A methionine on a strand of the target, UPF0235 protein KBB46_03490 from the Patescibacteria group, offered a greasy foothold to a minibinder of two helices. All structures were computed rather than measured, as was every judgment that a change raised, lowered or preserved binding.

Target: MRSPIEPTVIRVRVTSNAKRDGITEGKKGVLEISVKEPPEANRANVKVCQLIAEHFSVPRKNVMITKGSESRSKMILVYKR

Starting binder: GDDEDVFEANMRRVRRIFDRFAPRFDEIAKRFDRADDEELDEVDREWDELVKEVNRKIRKAIEEAEEED

Co-folded model of the target and the binder:
């Protein structure tokens, strides 16, 4: 029996410059993510992907974020097994 | 093994599909930042439809790759 590979695109909304890192489930399947890093720093994107990987219990390499977006709403691709 | 090779190939394939839709995702994301309550439902519906389309294309591409095995 094989484990299915199931890539899924999800919606996230990022709050930067937060007092603490966090992740909560919001309405309509949107994940609300808080990070301490500044909004446009590459460090913020790295932290977001790390929190997502922990949330879904997947390796960090299985999480991809859309680059180039300046919006707080972002797309994340997650590979689950 | 075979599962690891298939996984990595699928990740590259999926990344290409995902990147092609990035401008459309960004456009809708900017509308979320500006939408009032009346517009928000419409933008949310457009977002969901785009996500469904992307997921459908990704599943189809993986199915086609698996047919080679």
């Amino acid at each position: 029996m094989r484990s299915p590979i199931e890539p899924t695109v999800i919606r996230v909304r990022v709050t930067s410059n937060a007092k603490r890192d966090g992740i909560t489930e919001g309405k309509k399947g949107v994940l609300e993510i808080s990070v301490k890093e500044p909004p446009e720093a590459n460090r913020a994107n790295v932290k977001v992907c790390q929190l997502i990987a922990e949330h879904f219990s997947v390796p960090r390499k299985n999480v991809m974020i859309t680059k180039g977006s300046e919006s707080r709403s972002k797309m994340i691709l997650v590979y689950k097994r | 093994g075979d599962d690891e090779d298939v996984f990595e190939a699928n990740m590259r394939r999926v990344r290409r599909i995902f990147d092609r839709f990035a401008p459309r995702f960004d456009e809708i994301a900017k509308r979320f930042d500006r939408a009032d309550d009346e517009e928000l439902d419409e933008v949310d519906r457009e977002w969901d439809e785009l996500v469904k389309e992307v997921n459908r294309k990704i599943r189809k591409a993986i199915e086609e790759a698996e047919e080679e095995d």

## Design 1

The binder's Asp33 was changed to Tyr, Trp47 to Ile and Asn55 to Ile. Asp33 had hydrogen-bonded to target Ser71 and Asn55 to the backbone of target Val9, while Trp47 covered target Arg11, Ser73, Lys74 and Met75. These substitutions probably left the binder holding the target less tightly. No reliable pose emerged, but losing two hydrogen bonds and a broad ring could explain the drop.

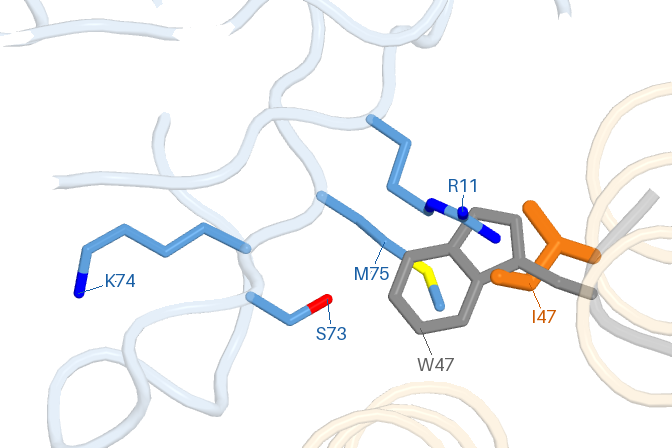
Trp47 to Ile near target Arg11, Ser73, Lys74 and Met75, with the old side chain gray, the new one orange and the target blue. Only one of the repeated predictions is pictured each time, with dashes for its possible hydrogen bonds; the discussion ignores those that don't recur across predictions.

## Design 2

Asn10 went to Gly, Phe25 to Lys and Ile58 to Leu. The originals had touched target Tyr79, Met75 and Pro7, respectively. The modelled complex appeared far less stable than the starting one, and its arrangement was uncertain. Glycine may have loosened the first helix, or lysine's charge may have suited the methionine poorly.

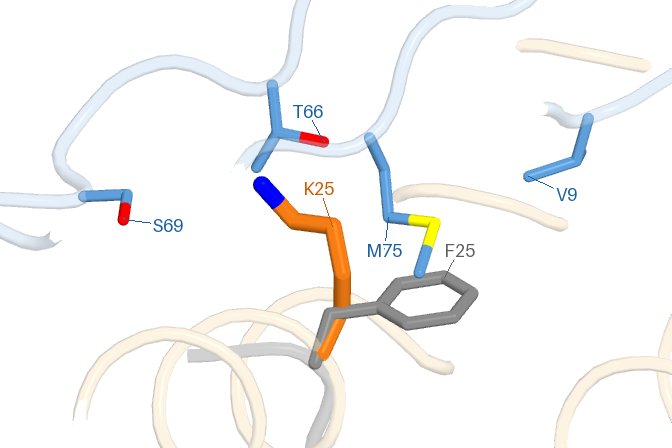
Phe25 to Lys, overlaid on the earlier pose, near target Val9, Thr66, Ser69 and Met75.

## Design 3

Glu4, which had no lasting contact, became Thr. Phe7, against target Asn62 and Tyr79, became Gln, and Ala29, beside target Ser71 and Ser73, became Val. Predicted binding came out weaker than at the start. The binder could not be placed with confidence, though polar glutamine might have replaced the ring's packing poorly.

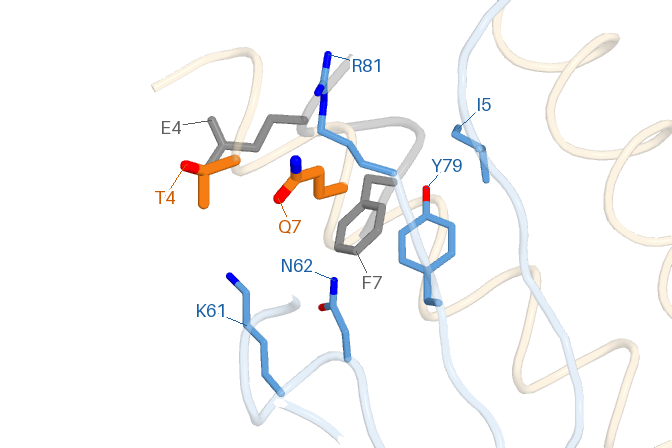
Phe7 to Gln and Glu4 to Thr, with target Ile5, Asn62 and Tyr79.

## Design 4

Phe7 was changed to Leu, Val14 to Ala and Asn55 to Ser. Their main partners had been target Asn62 and Tyr79, Leu77, and Val9, respectively. The computed affinity hardly moved, and the starting binder was kept. Leu7 met target Ile5 and Tyr79, Ala14 touched Tyr79, and Ser55 only grazed Val9. Nonpolar contacts in the first helix may have offset the lost hydrogen bond.

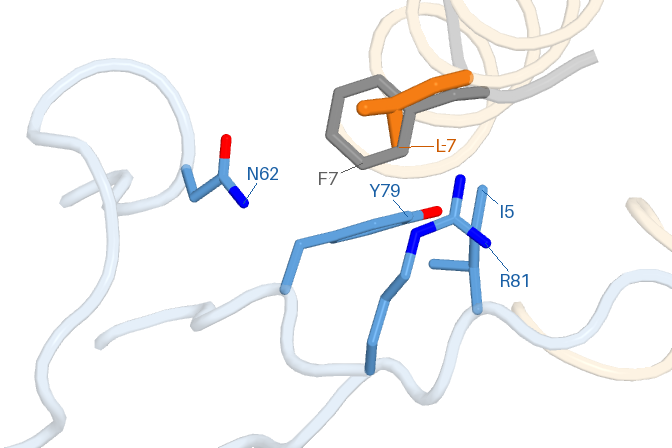
Phe7 to Leu near target Ile5, Asn62 and Tyr79.

## Design 5

Glu4 went to Arg, Ala29 to Leu and Asp44 to Glu. Glu4 had been free, Ala29 had adjoined target Ser71 and Ser73, and Asp44 had formed salt bridges with target Arg11 and Lys28. The interface was predicted to become weaker. Without a dependable pose the cause was unclear, although a longer acid could have disturbed those bridges.

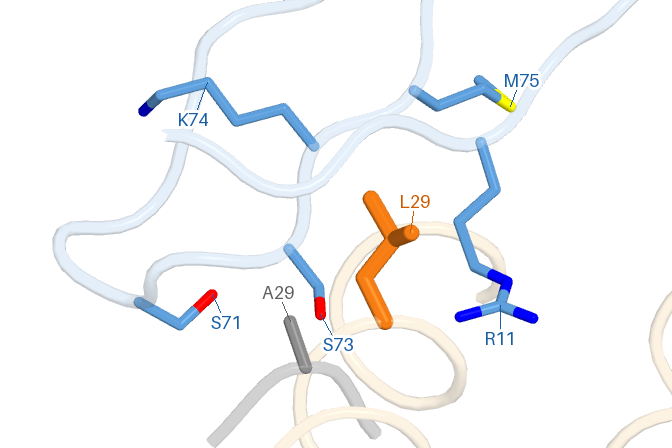
Ala29 to Leu near target Ser71, Ser73 and Lys74.

## Design 6

Phe25 became Ala, Phe32 became Glu and Val51 became Ile. Phe25 had rested on target Met75, Val51 on Val9 and Met75, and Phe32 had brushed target Arg11, Arg13 and Ser73. The binder now probably held the target much more tightly, and it became the best design so far.

Glu32 formed salt bridges with both target arginines and a hydrogen bond to Ser73. Ile51 packed against target Ile10 and Arg11, and Ala25 still reached Met75. Replacing an underused ring with an acid beside positive charges seemed the likeliest benefit, but no substitution was tested alone.

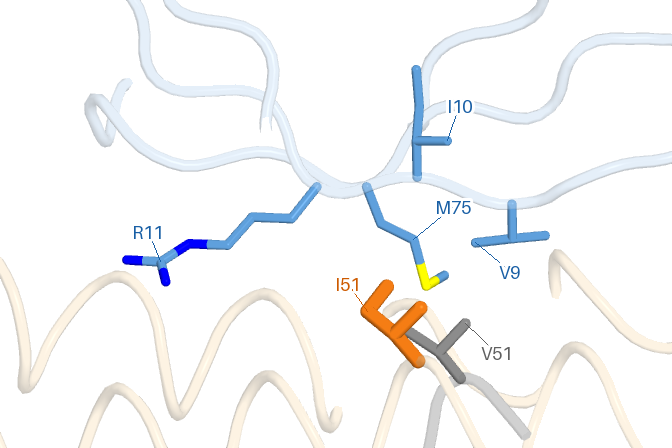
Val51 to Ile among target Val9, Ile10, Arg11 and Met75.

## Design 7

Starting from design 6, Asp3 went to Asn, Phe7 to His and Asp33 to Pro. Asp3 had skimmed target Arg2, Phe7 lay on target Ile5, and Asp33 hydrogen-bonded to target Ser71. The predicted complex appeared about as stable as the best design so far, which was retained. His7 kept the contact, while Asn3 and Pro33 made none that lasted, suggesting that the serine bond was dispensable.

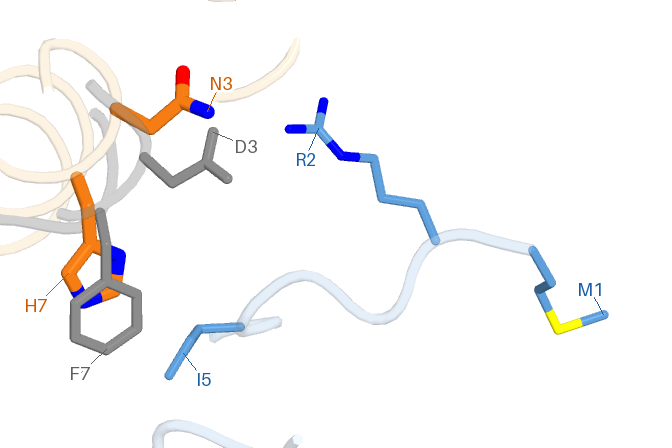
Phe7 to His and Asp3 to Asn, with target Met1, Arg2 and Ile5.

## Design 8

Phe18, spanning target Val9, Thr66, Met75, Ile76 and Leu77, became Leu. Ala29, barely reaching target Ser71 and Ser73, became Val, and Asp48, paired with target Lys28, became Glu. Computed binding came out about equal to that of design 6, which stayed. Leu18 kept only target Thr66, Val29 made glancing contacts, and Glu48 preserved the salt bridge. A new bridge from binder Asp26 to target Lys67 may have compensated for the reduced packing.

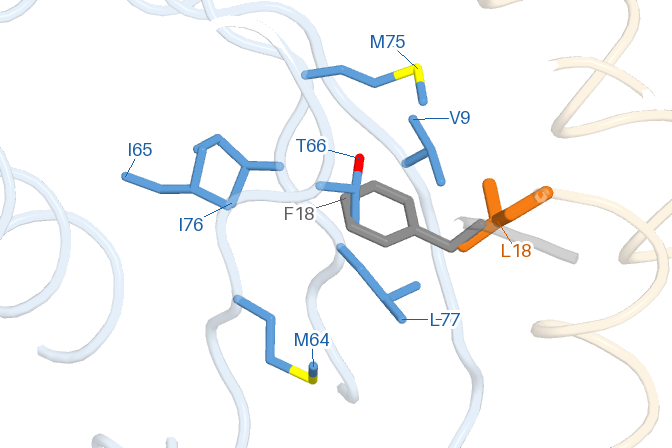
Phe18 to Leu near target Val9, Thr66, Met75 and Leu77.

## Design 9

Phe18, on that same patch, went to Trp. Lys30 went to Pro and Leu50 to Ala, having only brushed target Ser71 and Met75, respectively. The predicted affinity moved downward. Trp18 kept the old contacts and added target Ile65, so its packing did not explain the decline. Proline may have distorted the first helix, since binder Ala25 and Asp33 both lost their contacts.

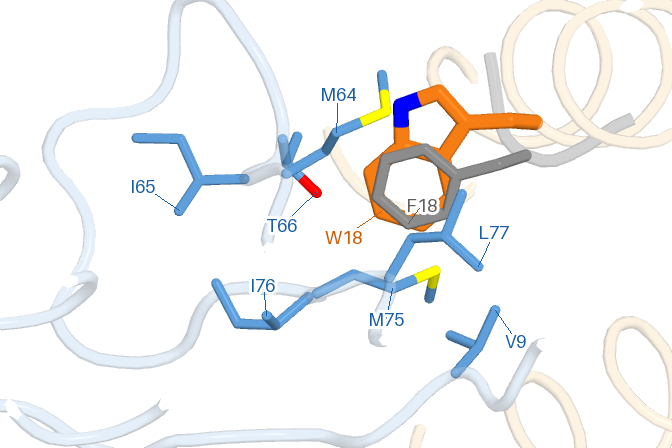
Phe18 to Trp near target Val9, Ile65, Thr66, Met75 and Leu77.

## Design 10

Met11 was changed to Tyr, Phe18 to Tyr and Asp33 to His. Met11 had met target Tyr79, Phe18 the patch around target Met75, and Asp33 target Ser71. The modelled interface became neither stronger nor weaker, so design 6 stood. Tyr11 preserved the packing and backbone hydrogen bond, and His33 lost contact. Tyr18 hydrogen-bonded to the backbone of target Thr66 and Met75, perhaps just repaying the cost of stripping water from its hydroxyl.

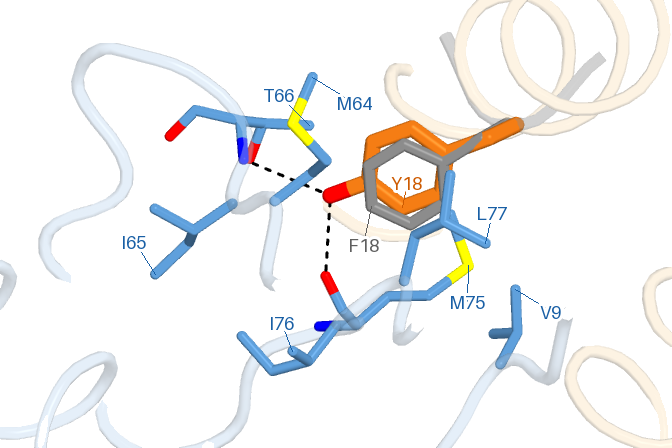
Phe18 to Tyr near target Thr66, Met75, Ile76 and Leu77.

## Design 11

Asn10 became Ile, Ala29 became Leu and the terminal Asp69 became Gln. Asn10 had grazed target Ile5, Ala29 had grazed target Ser71 and Ser73, and Asp69 had no partner. The substitutions probably tightened binding, making this the best design so far.

The pose shifted. Leu29 settled on target Lys67 and Gly68, and binder Ala25 and Asp26 also engaged Lys67, the latter through a salt bridge. Ile10 only skimmed target Pro7, and Gln69 stayed free. Leucine's reach plausibly helped, although it had accompanied a decline in design 5, with different neighbors.

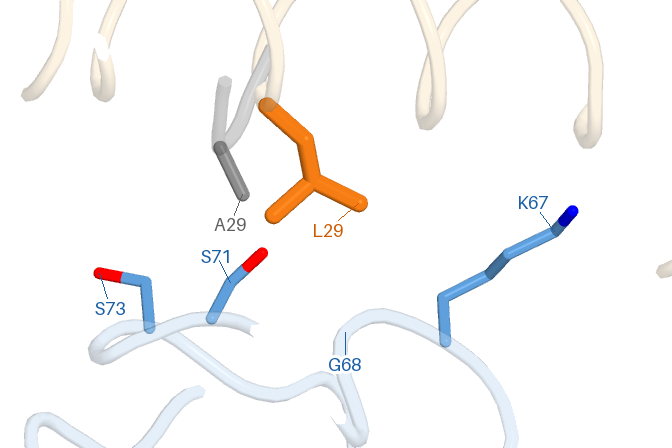
Ala29 to Leu near target Lys67, Gly68, Ser71 and Ser73.

## Design 12

In design 11, Asp44 went to Tyr, Trp47 to Tyr and Asn55 to Val. Asp44 had bridged target Arg11 and Arg13, Trp47 had covered target Arg11, Ser73 and Met75, and Asn55 had hydrogen-bonded to target Thr8 and Val9. The computed complex appeared far less stable than the best design so far and had no trustworthy pose. Removing a charge, shrinking a ring and losing hydrogen bonds together probably stripped the second helix of its anchors.

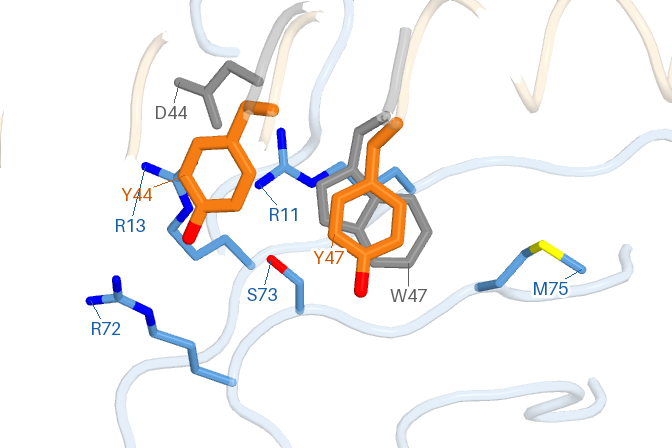
Asp44 to Tyr and Trp47 to Tyr, overlaid on the earlier pose, near target Arg11, Arg13, Ser73 and Met75.

## Design 13

Ala22 became Val, Leu29 became Ser and Ile58 became Phe. Ala22 had brushed target Lys67, Leu29 had lain on target Lys67 and Gly68, and Ile58 on target Pro7. Predicted binding came out weaker than for design 11. Val22 met target Thr66, Ser29 hydrogen-bonded to the backbone of target Ser73, and Phe58 spread across target Pro7, Thr8, Val9 and Leu77. However, binder Ala25 and Asp26 let go of target Lys67, a loss that may have outweighed these additions.

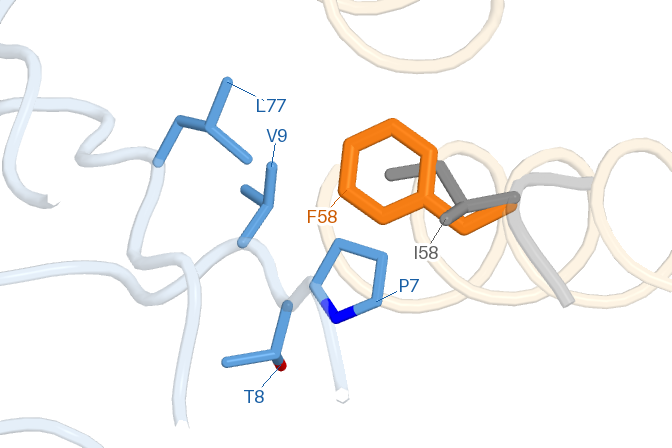
Ile58 to Phe near target Pro7, Thr8, Val9 and Leu77.

## Design 14

Phe18 went to Arg, Leu29 to Thr and Glu32 to Gln. Phe18 had covered the patch around target Met75, Leu29 had touched target Lys67 and Gly68, and Glu32 had bonded to target Arg11 and Ser73. The predicted affinity moved sharply downward, leaving no convincing pose. Arginine likely suited the nonpolar patch poorly, and neutral glutamine could not sustain a salt bridge.

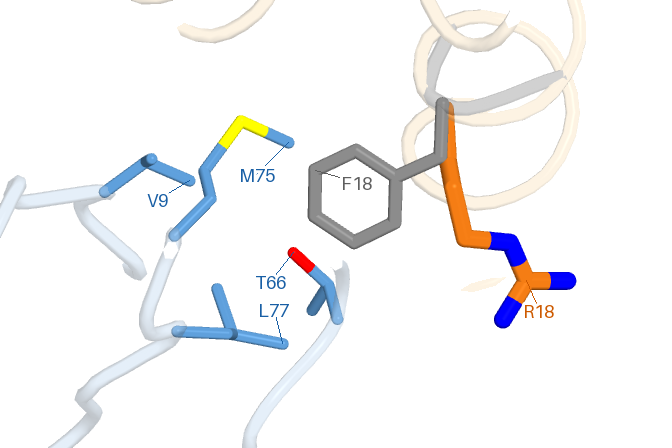
Phe18 to Arg, overlaid on the earlier pose, near target Val9, Thr66, Met75 and Leu77.

## Design 15

Ile58 was changed to Phe, Ile62 to Val and Glu66 to Leu. Both isoleucines had touched target Pro7, Ile62 also met target Glu6, and binder Glu66 was unengaged. The interface was predicted to become stronger, and this replaced design 11 as the best design so far.

Phe58 again covered target Pro7, Thr8, Val9 and Leu77, this time with the contacts to target Lys67 intact. Val62 stayed on target Pro7, and Leu66 reached target Met1, Arg2 and Ser3. Broader packing along the target's N-terminal stretch probably accounted for the gain.

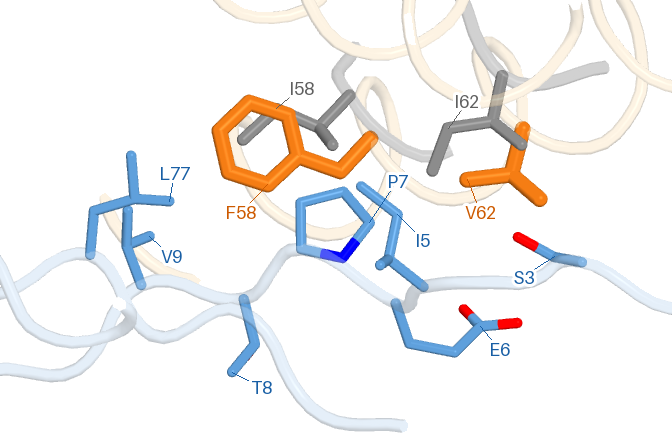
Ile58 to Phe and Ile62 to Val, with target Glu6, Pro7, Thr8, Val9 and Leu77.

## Design 16

Asp3 became Pro, Asp5 became Glu and Val54 became Ile. Asp3 had skimmed target Pro4, Asp5 had no partner, and Val54 lay on target Val9 and Met75. The binder probably held the target just as tightly as design 15. Each new residue repeated its predecessor's contacts, so isoleucine's extra carbon apparently added little.

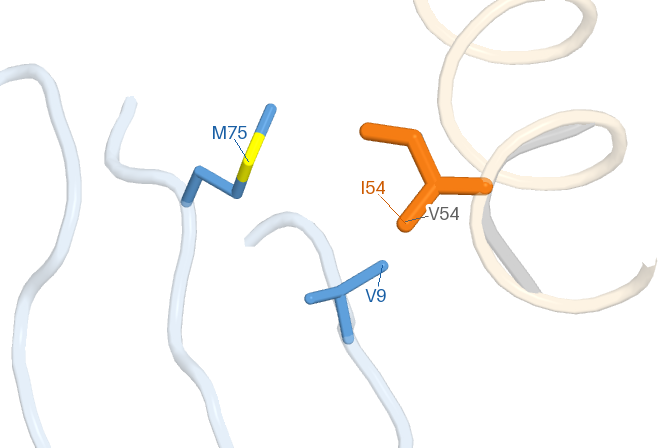
Val54 to Ile near target Val9 and Met75.

## What the predictions favored

Design 15 was the best overall, with a confidently modelled interface and far stronger predicted binding than the starting binder. It carried the substitutions of designs 6, 11 and 15.

Final binder: GDDEDVFEAIMRRVRRIFDRFAPRADEILKREDRADDEELDEVDREWDELIKEVNRKFRKAVEEALEEQ

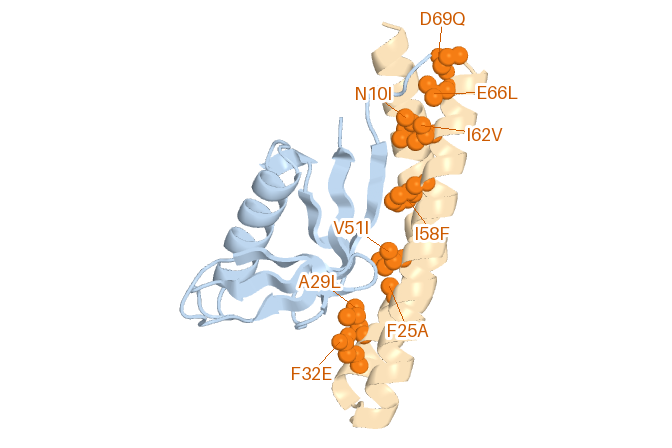
The final complex, with the target pale blue, the binder pale orange and side chains that differ from the start as orange spheres.

The predictions favored a nonpolar center, with binder Phe18, Ile51, Val54 and Phe58 around target Val9, Met75 and Leu77, and Trp47 spanning target Met75 and Arg11. Acids at binder positions 32 and 44 matched target Arg11 and Arg13, while those at 48 and 26 matched target Lys28 and Lys67. At the edges, leucines at binder positions 29 and 66 extended the packing, and Asn55 supplied hydrogen bonds. Binder positions 3 and 33 tolerated variety, and position 18 accepted Leu or Tyr.

Because substitutions came in groups, the cautions are inferences. The predictions argued against positive charges facing target Met75, replacing Trp47, neutralizing the acids beside the target's arginines, giving up the contacts with target Lys67, and placing glycine or proline well inside the first helix.